The target is a RidA family protein from Pseudomonadota: MSITRYESSAVYSKVTEANGMVFTAGVIPTDLARDVTGQTSEVLAEIDRLLALAGTDKSKVVQATVWLNDIRHRDGMNTAWSAWLGGKDAPARACVEAKLIDPRMLVEISVVAVK

The starting binder is an antibody Fv: VH: EVQLVESGGGLVQPGGSLRLSCAASGFSISNFYMNWVRQAPGKGLEWVGEILFFDYDYTTHYAESVKGRFTISRDDSKNSLYLQMNSLKTEDTAVYYCARLLVLYRSDGSKDYYMAPWGQGTTVTVSS VL: DIVMTQTPLSLSVTPGQPASISCKSSQSLANGRSDTLLNWVLQKPGQSPQRLIYEASKRDSGVPDRFSGSGSGTDFTLKISRVEAEDVGVYYCMQLLSRYTFGQGTKLEIK

The predicted pose of the binder on its target:
């Protein structure tokens, strides 16, 4: 039984893997001037990259948590989310409001996937 | 004491290159957005660019006036920020400051973006 | 890039008199949750900039109450109700929404 870690700092890893399960950290946007749809699209593209590091993909995501800086952004987030899923393989998802690391940051997403 | 100190300025010919350094003390840069701002002689402040931190994959953003010619980097283990300036032009002549951007959530629910501290600046002169 | 336009660029004021500085952005700074991403900073001669106002209207700690900020959207104003000798310097508005940009600056001098 081993744990694999990808892209680590002293305080966290962006991806961990154990027992056929892959966990991402909270994934955040870098272009904070975009609207919530744009920020979500960037976050989901980064999630695709991180899952690929561990040898899995979005069709294998079983759980997602979405944090929004304002719950009224949910529809704009869902626009990007629905486009990313393409009508398939929807995971168990929670969507809640939280203060994020920067007030311009509108969305943060974490996922759990199987291999 | 929270402090930033720039170095590496000097005289350089148009088309030349120069590398500026910014050393931080009294705090770790590892969790902060770091910025370069310049001020040409007798002119106003001009933002040059930023580098984000680990959480953002160290993403950089630049002003259009320097994009493609300047590169910001950081070394968190040395608590240092850098500005590589290539293809320098006479209009790049300025005092160059590094600055930290602090994001604060205040107890009354307000949000505060505070660019501090600033270094004392280092002078770059681009002339033939 | 968001362009910030200040008027006037220079202001000469008798001590004790009011002063007013205008700042106009090329696009709204009120994107998102009612936050307005505009600061006012003062650069005194020979010093690095210091902040006076954040979120367009909120005074920083230690800033005298003769300084006040107002405005929303694209139009912002900094007012000094009674100018004092220590207020000399260059005042900048600064947007933090996208690629932090400064106005051209307004130089305040005492008559």
């Amino acid at each position: 039984m081993s744990i694999t870690r990808y892209e680590s700092s002293a305080v966290y890893s962006k991806v961990t893997e154990a027992n056929g399960m892959v966990f991402t950290a909270g994934v955040i946007p870098t272009d904070l001037a975009r609207d919530v749809t744009g920020q979500t699209s960037e976050v989901l593209a980064e999630i695709d990259r991180l899952l690929a590091l561990a040898g899995t993909d979005k069709s294998k995501v079983v759980q997602a948590t979405v944090w929004l800086n304002d719950i009224r952004h949910r529809d704009g987030m869902n626009t990007a989310w629905s486009a990313w899923l393409g009508g398939k393989d929807a995971p168990a998802r929670a969507c809640v409001e939280a203060k994020l690391i920067d007030p311009r940051m509108l969305v943060e997403i974490s996922v759990v996937a199987v291999k | 004491e929270v402090q930033l100190v720039e170095s590496g300025g000097g005289l350089v010919q148009p088309g030349g290159s120069l590398r500026l350094s910014c050393a931080a003390s009294g705090f770790s840069i590892s969790n902060f957005y770091m910025n370069w701002v310049r001020q040409a002689p007798g002119k106003g402040l001009e933002w040059v660019g930023e580098i984000l931190f680990f959480d953002y994959d160290y993403t950089t953003h630049y002003a259009e006036s320097v994009k493609g010619r300047f590169t910001i980097s950081r070394d968190d283990s040395k608590n240092s920020l850098y500005l590589q300036m290539n293809s320098l032009k006479t209009e790049d002549t300025a005092v160059y400051y590094c600055a930290r951007l602090l994001v604060l959530y205040r107890s009354d629910g307000s949000k505060d973006y505070y660019m501090a501290p600033w270094g004392q600046g280092t002078t770059v002169t681009v002339s033939s | 890039d968001i362009v910030m336009t200040q008027t006037p660029l220079s202001l000469s004021v008798t001590p004790g008199q009011p002063a007013s500085i205008s700042c106009k952005s090329s696009q709204s700074l009120a994107n998102g949750r009612s936050d307005t991403l505009l600061n006012w900073v003062l650069q005194k001669p020979g010093q690095s900039p210091q902040r006076l106002i954040y979120e367009a209207s909120k005074r920083d700690s230690g800033v005298p109450d003769r300084f006040s900020g107002s405005g929303s959207g694209t139009d912002f104003t900094l007012k000094i109700s009674r100018v004092e000798a220590e207020d000399v310097g260059v005042y900048y508005c600064m947007q933090l929404l996208s690629r932090y940009t400064f106005g051209q600056g307004t130089k305040l001098e005492i008559k």

Binder residues are marked HC (heavy chain) or LC (light chain) and numbered sequentially along each chain; unmarked residues are the target's. The site is mostly loops. CDR-H2 covers E7–K14 and I28–T30, while CDR-H3 and the light chain gather around K99–R104. All structures and binding effects are computed, not measured, and may be mistaken.

## Variant 1

For this binder, HC Y56A/L101F with LC L97Y/Y100P is predicted to hinder binding severely. In the starting design, HC Y56 lies against I28, P29, T30 and M105, LC Y100 hydrogen-bonds to R104, and both leucines graze R104. No reliable pose emerges, but losing the two tyrosine rings is a plausible cause.

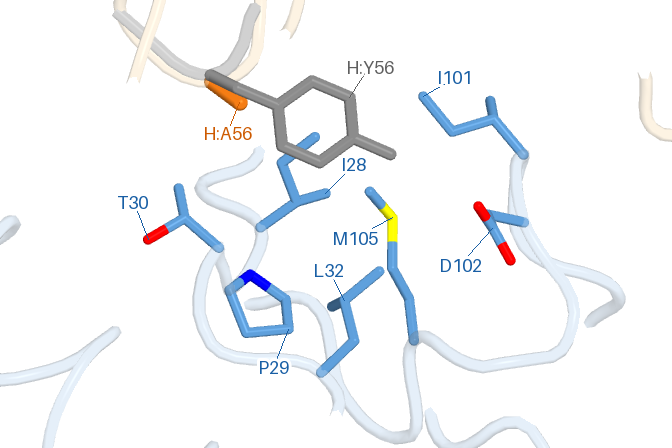
HC Y56A near target I28, P29, T30 and M105, with the old side chain gray, the new orange and the target blue. Throughout, dashed lines are the polar contacts of just the one model drawn; only those that persist from model to model count as bonds in the text.

## Variant 2

Once HC F53V/V103N and LC R33A are introduced, the predicted interaction weakens sharply. Originally, HC F53 rests on I101, HC V103 meets D102 and P103, and LC R33 hydrogen-bonds to the N69 backbone. Smaller or more polar replacements may lose that fit, though their placement is uncertain. The starting design remains the incumbent.

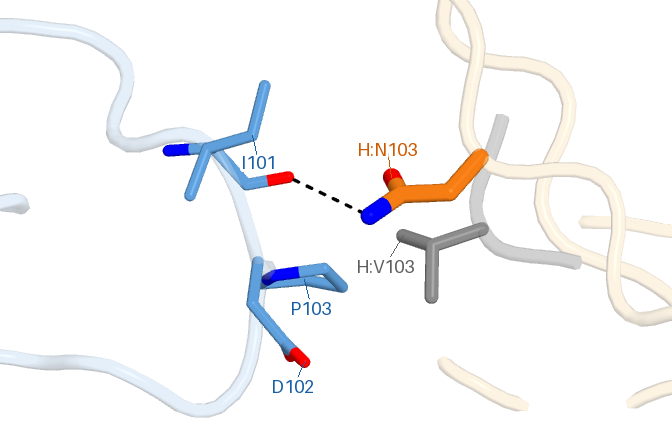
HC V103N beside target I101, D102 and P103.

## Variant 3

Calculations indicate that HC L52K/V103Y with LC N31K favors complex formation, and all three carry forward. In CDR-L1, LC N31 has no steady partner, whereas lysine hydrogen-bonds to the backbone of L32, A33 and R34 and lies along R104 and L106. Its long, amine-tipped chain suits exposed carbonyls. HC K52 only brushes T30 and L32, and HC Y103 keeps the valine's partners. LC K31 looks the likeliest contributor, but it is not tested alone, and LC R33 also gains a salt bridge to E97.

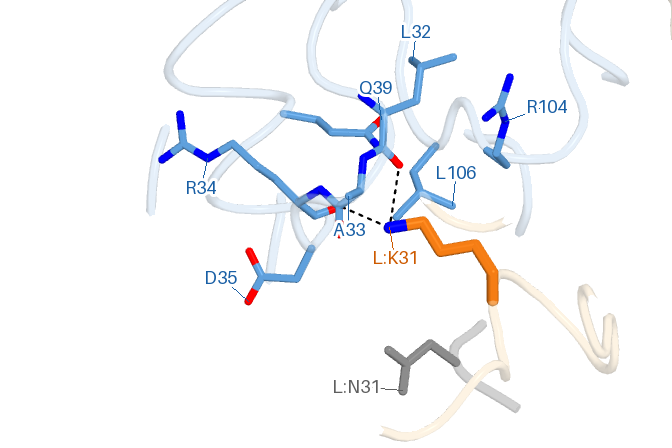
LC N31K among target L32, A33, R34, R104 and L106.

## Variant 4

HC Y103V with LC L37S/L97D destabilizes the modelled complex, so the incumbent stays. HC V103 still meets D102 and P103, but LC S37 loses the leucine's packing against R104, and LC D97 loses a backbone hydrogen bond to it. A new salt bridge from LC R99 to D31 apparently cannot offset the looser hold on R104.

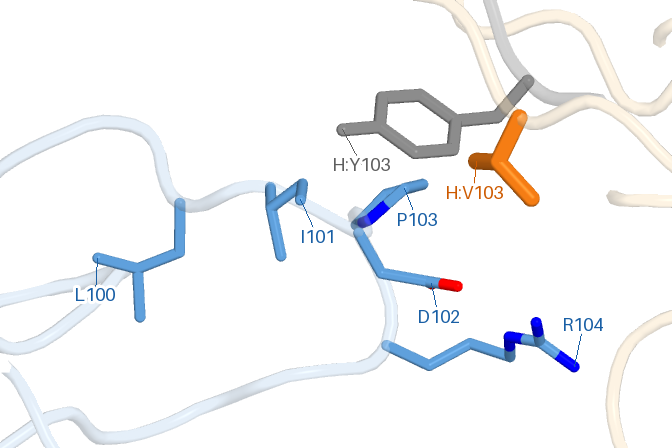
HC Y103V beside target D102, P103 and R104.

## Variant 5

Here HC K52L/Y56N with LC K31R is expected to hinder binding greatly. LC R31 keeps most of the lysine's contacts and HC L52 remains peripheral, but HC N56 merely skims I28, T30 and M105. Asparagine is probably too small and polar for this largely nonpolar patch. CDR-L3 also loses backbone hydrogen bonds to R104.

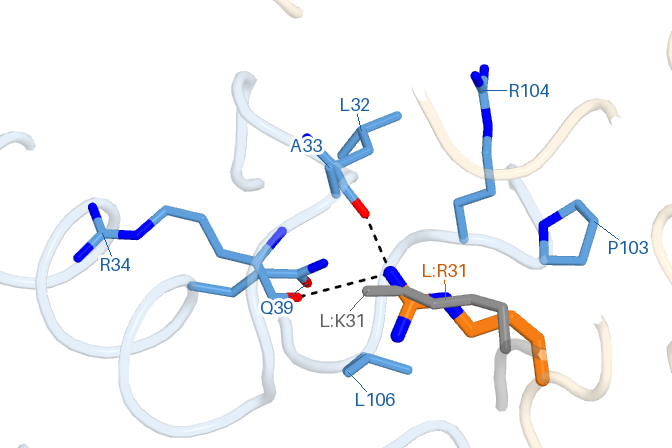
LC K31R near target L32, R34, R104 and L106.

## Variant 6

With HC D57T/Y105K and LC G32K/S98K in place, the computed interaction becomes much weaker. In the incumbent, HC D57 pairs with K14, HC Y105 lies against K99 and bonds to the L100 backbone, and both LC positions are marginal. The new pose is unresolved, but added positive charge near K14 and K99 could be unfavorable.

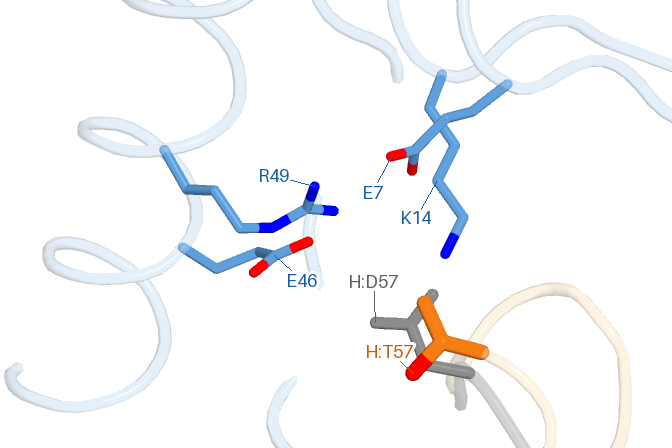
HC D57T with target E7, K14, E46 and R49.

## Variant 7

Calculations indicate that HC D55F/Y56L with LC R33K/L97V strongly disfavors complex formation. HC F55 trades a hydrogen bond to Y12 for packing against V11, HC L56 hardly reaches I28 and M105, and neighboring HC F54 loses S8 and Y12. LC K33 gives up salt bridges to D70 and E97, while LC V97 adds packing with A33. Unseating CDR-H2 may explain much of the loss.

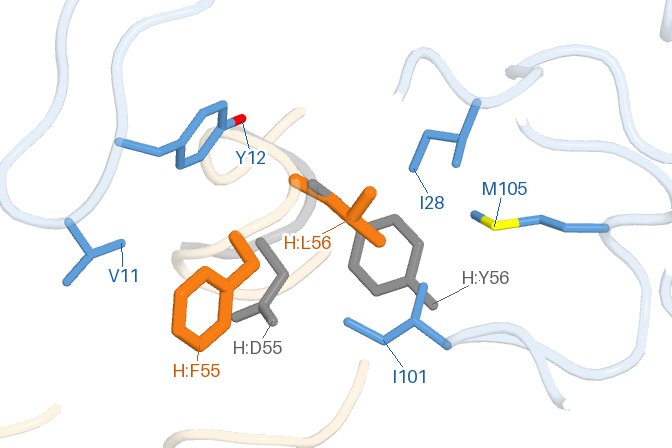
HC D55F/Y56L near target V11, Y12, I28 and M105, with the old binder superposed on the new pose.

## Variant 8

The predicted outcome of HC Y33W/F54T with LC K31D/G32S is a far less stable complex. No dependable pose results. Threonine removes the HC F54 ring spanning E7–S9, Y12 and K14, and aspartate cannot donate the hydrogen bonds of LC K31. In CDR-H1, HC Y33W removes the hydroxyl available to D102, while LC G32 has little contact to lose.

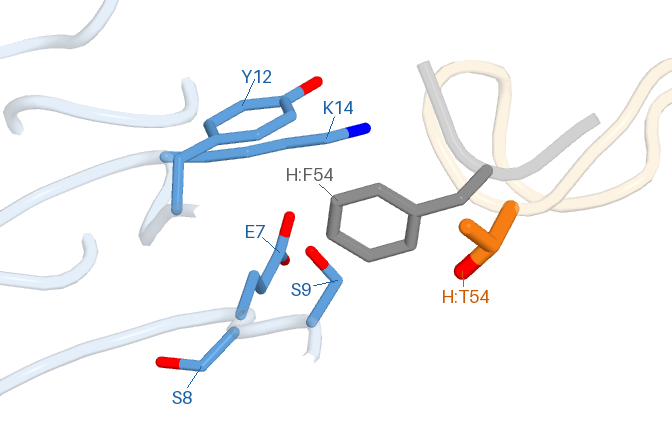
HC F54T overlaid on the earlier pose, beside target E7, S8, S9, Y12 and K14.

## Variant 9

For this binder, HC D55F/K111E with LC R33K/L96E hinders predicted binding heavily. In the incumbent, HC D55 bonds to Y12, HC K111 leans on P103, LC R33 pairs with D70 and E97, and the LC L96 backbone bonds to R104. Phenylalanine cannot keep the Y12 bond, but without a trustworthy pose the cause stays open.

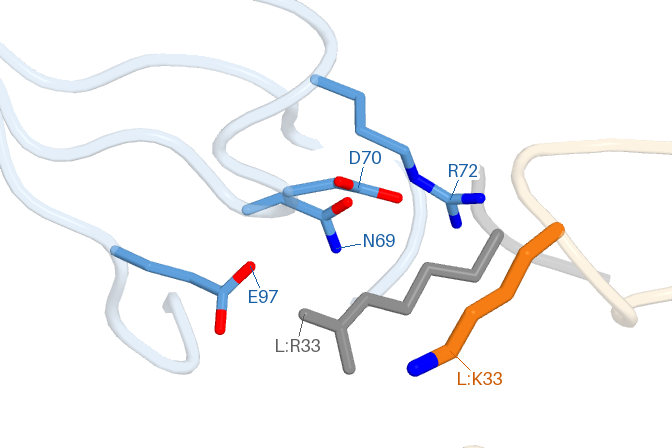
LC R33K overlaid on the earlier pose, near target N69, D70, R72 and E97.

## Variant 10

Once HC F54W and LC R33S/Y100R are introduced, the modelled interaction weakens drastically. The variant cannot be placed with confidence. Tryptophan may crowd the E7–K14 surface, serine forfeits the salt bridges to D70 and E97, and LC R100 puts a positive charge where tyrosine hydrogen-bonds to R104.

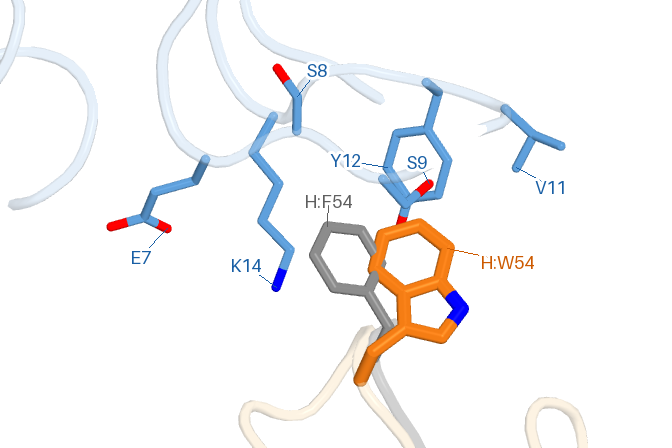
HC F54W overlaid on the earlier pose, against target E7, S8, S9, Y12 and K14.

## Variant 11

By calculation, HC D55F/Y103P with LC K31Y/R33K strongly disfavors the complex. Its geometry is uncertain, but the substitutions threaten the Y12 hydrogen bond, the packing at D102 and P103, and CDR-L1's hold on L32–R34, D70 and E97. Proline might also distort CDR-H3.

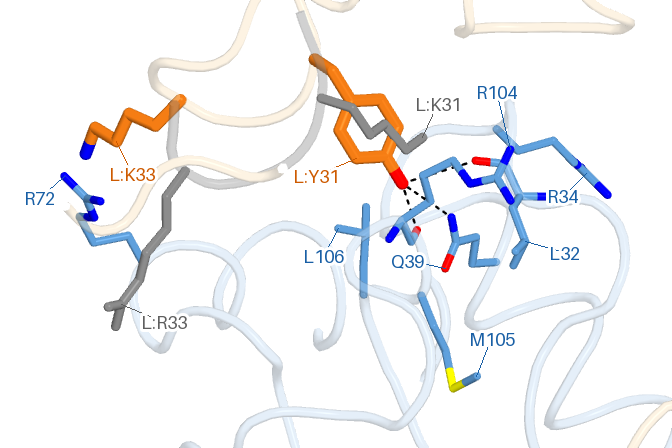
LC K31Y/R33K with target L32, R34, R72, R104 and L106.

## Variant 12

HC F54W/D55K/Y105L is predicted to destabilize the complex greatly, leaving variant 3 the incumbent. With no convincing pose, the explanation is inference: extra bulk and a reversed charge may disturb CDR-H2 around Y12, while leucine lacks the ring and hydroxyl that HC Y105 offers K99 and the L100 backbone.

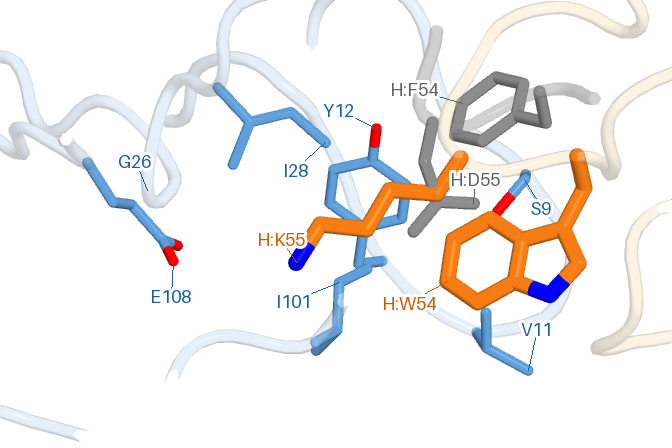
HC F54W/D55K near target S9, V11, Y12 and I28.

## Variant 13

For this binder, HC L102H with LC R33K/D35P/L96E helps predicted binding, giving a new incumbent. Where HC L102 makes no lasting contact, histidine hydrogen-bonds to D102 and R104 and nestles against P103 and R104. A ring that both donates and accepts hydrogen bonds suits this mixed-charge loop, although HC Y113 loses contacts there.

LC K33 keeps the E97 salt bridge without arginine's close approach to R72, LC P35 settles onto P103, and LC E96 retains the backbone bond to R104. LC R33K/L96E, also present in variant 9, is thus tolerable in this setting, though no single substitution can be credited.

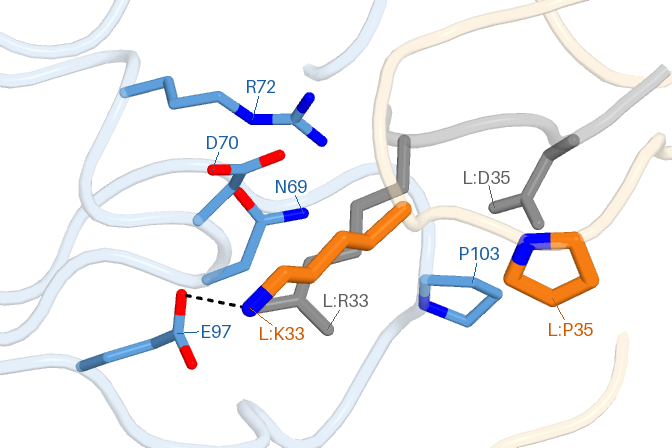
LC R33K/D35P with target D70, R72, E97 and P103.

## Variant 14

Once HC H102L and LC K33R/S34G are introduced, the computed interaction weakens. Leucine loses the histidine's contacts with D102–R104, and glycine loses the serine's hydrogen bonds to N69 and the P103 backbone. LC R33 regains the D70 salt bridge but again sits near like-charged R72. This fits a role for HC H102 without isolating it.

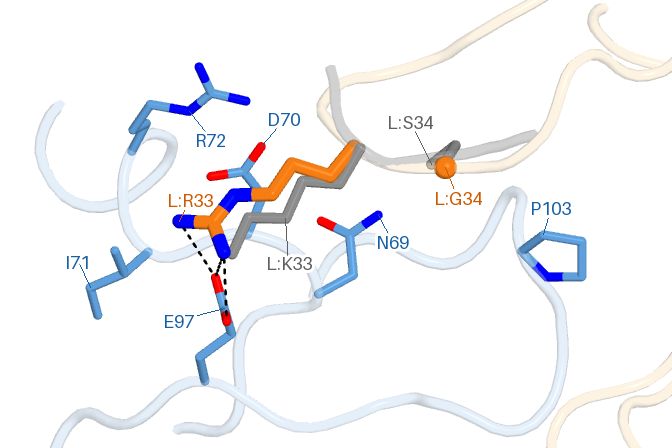
LC K33R/S34G with target N69, D70, R72, E97 and P103.

## What the target wants

The best design is variant 13, carrying HC L52K/L102H/V103Y and LC N31K/R33K/D35P/L96E. It is predicted to bind far better than the start, with moderate confidence in its interface.

Its sequence is: VH: EVQLVESGGGLVQPGGSLRLSCAASGFSISNFYMNWVRQAPGKGLEWVGEIKFFDYDYTTHYAESVKGRFTISRDDSKNSLYLQMNSLKTEDTAVYYCARLHYLYRSDGSKDYYMAPWGQGTTVTVSS VL: DIVMTQTPLSLSVTPGQPASISCKSSQSLAKGKSPTLLNWVLQKPGQSPQRLIYEASKRDSGVPDRFSGSGSGTDFTLKISRVEAEDVGVYYCMQELSRYTFGQGTKLEIK

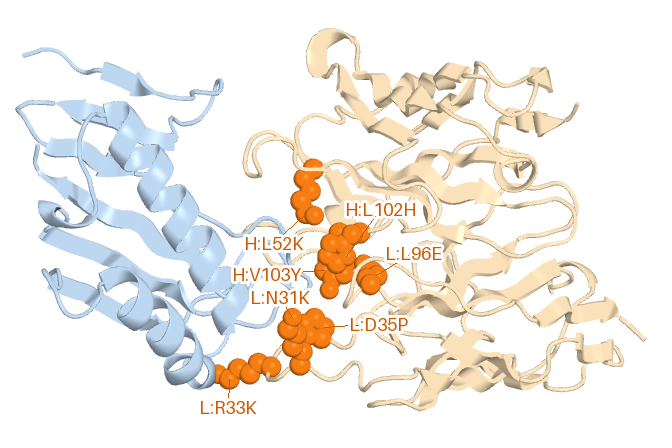
The final complex, with the target pale blue, the binder pale orange and side chains that differ from the start as orange spheres.

The predictions favor a CDR-H2 with aromatic HC F54 on E7–K14, aromatic HC Y56 on I28, T30 and M105, and acidic HC D55 and HC D57 facing Y12 and K14, respectively. Around K99–R104 they favor hydrogen-bonding rings at HC Y33, HC H102, HC Y105 and LC Y100, with packing from HC Y103, LC P35 and LC L37. In CDR-L1 they prefer lysines at LC 31, beside L106, and LC 33, facing E97, with the small, polar LC S34 at N69.

They disfavor variants that resize the CDR-H2 aromatics, replace its acids or strip contacts from R104. Because substitutions always come in groups, each preference is inferred from combinations.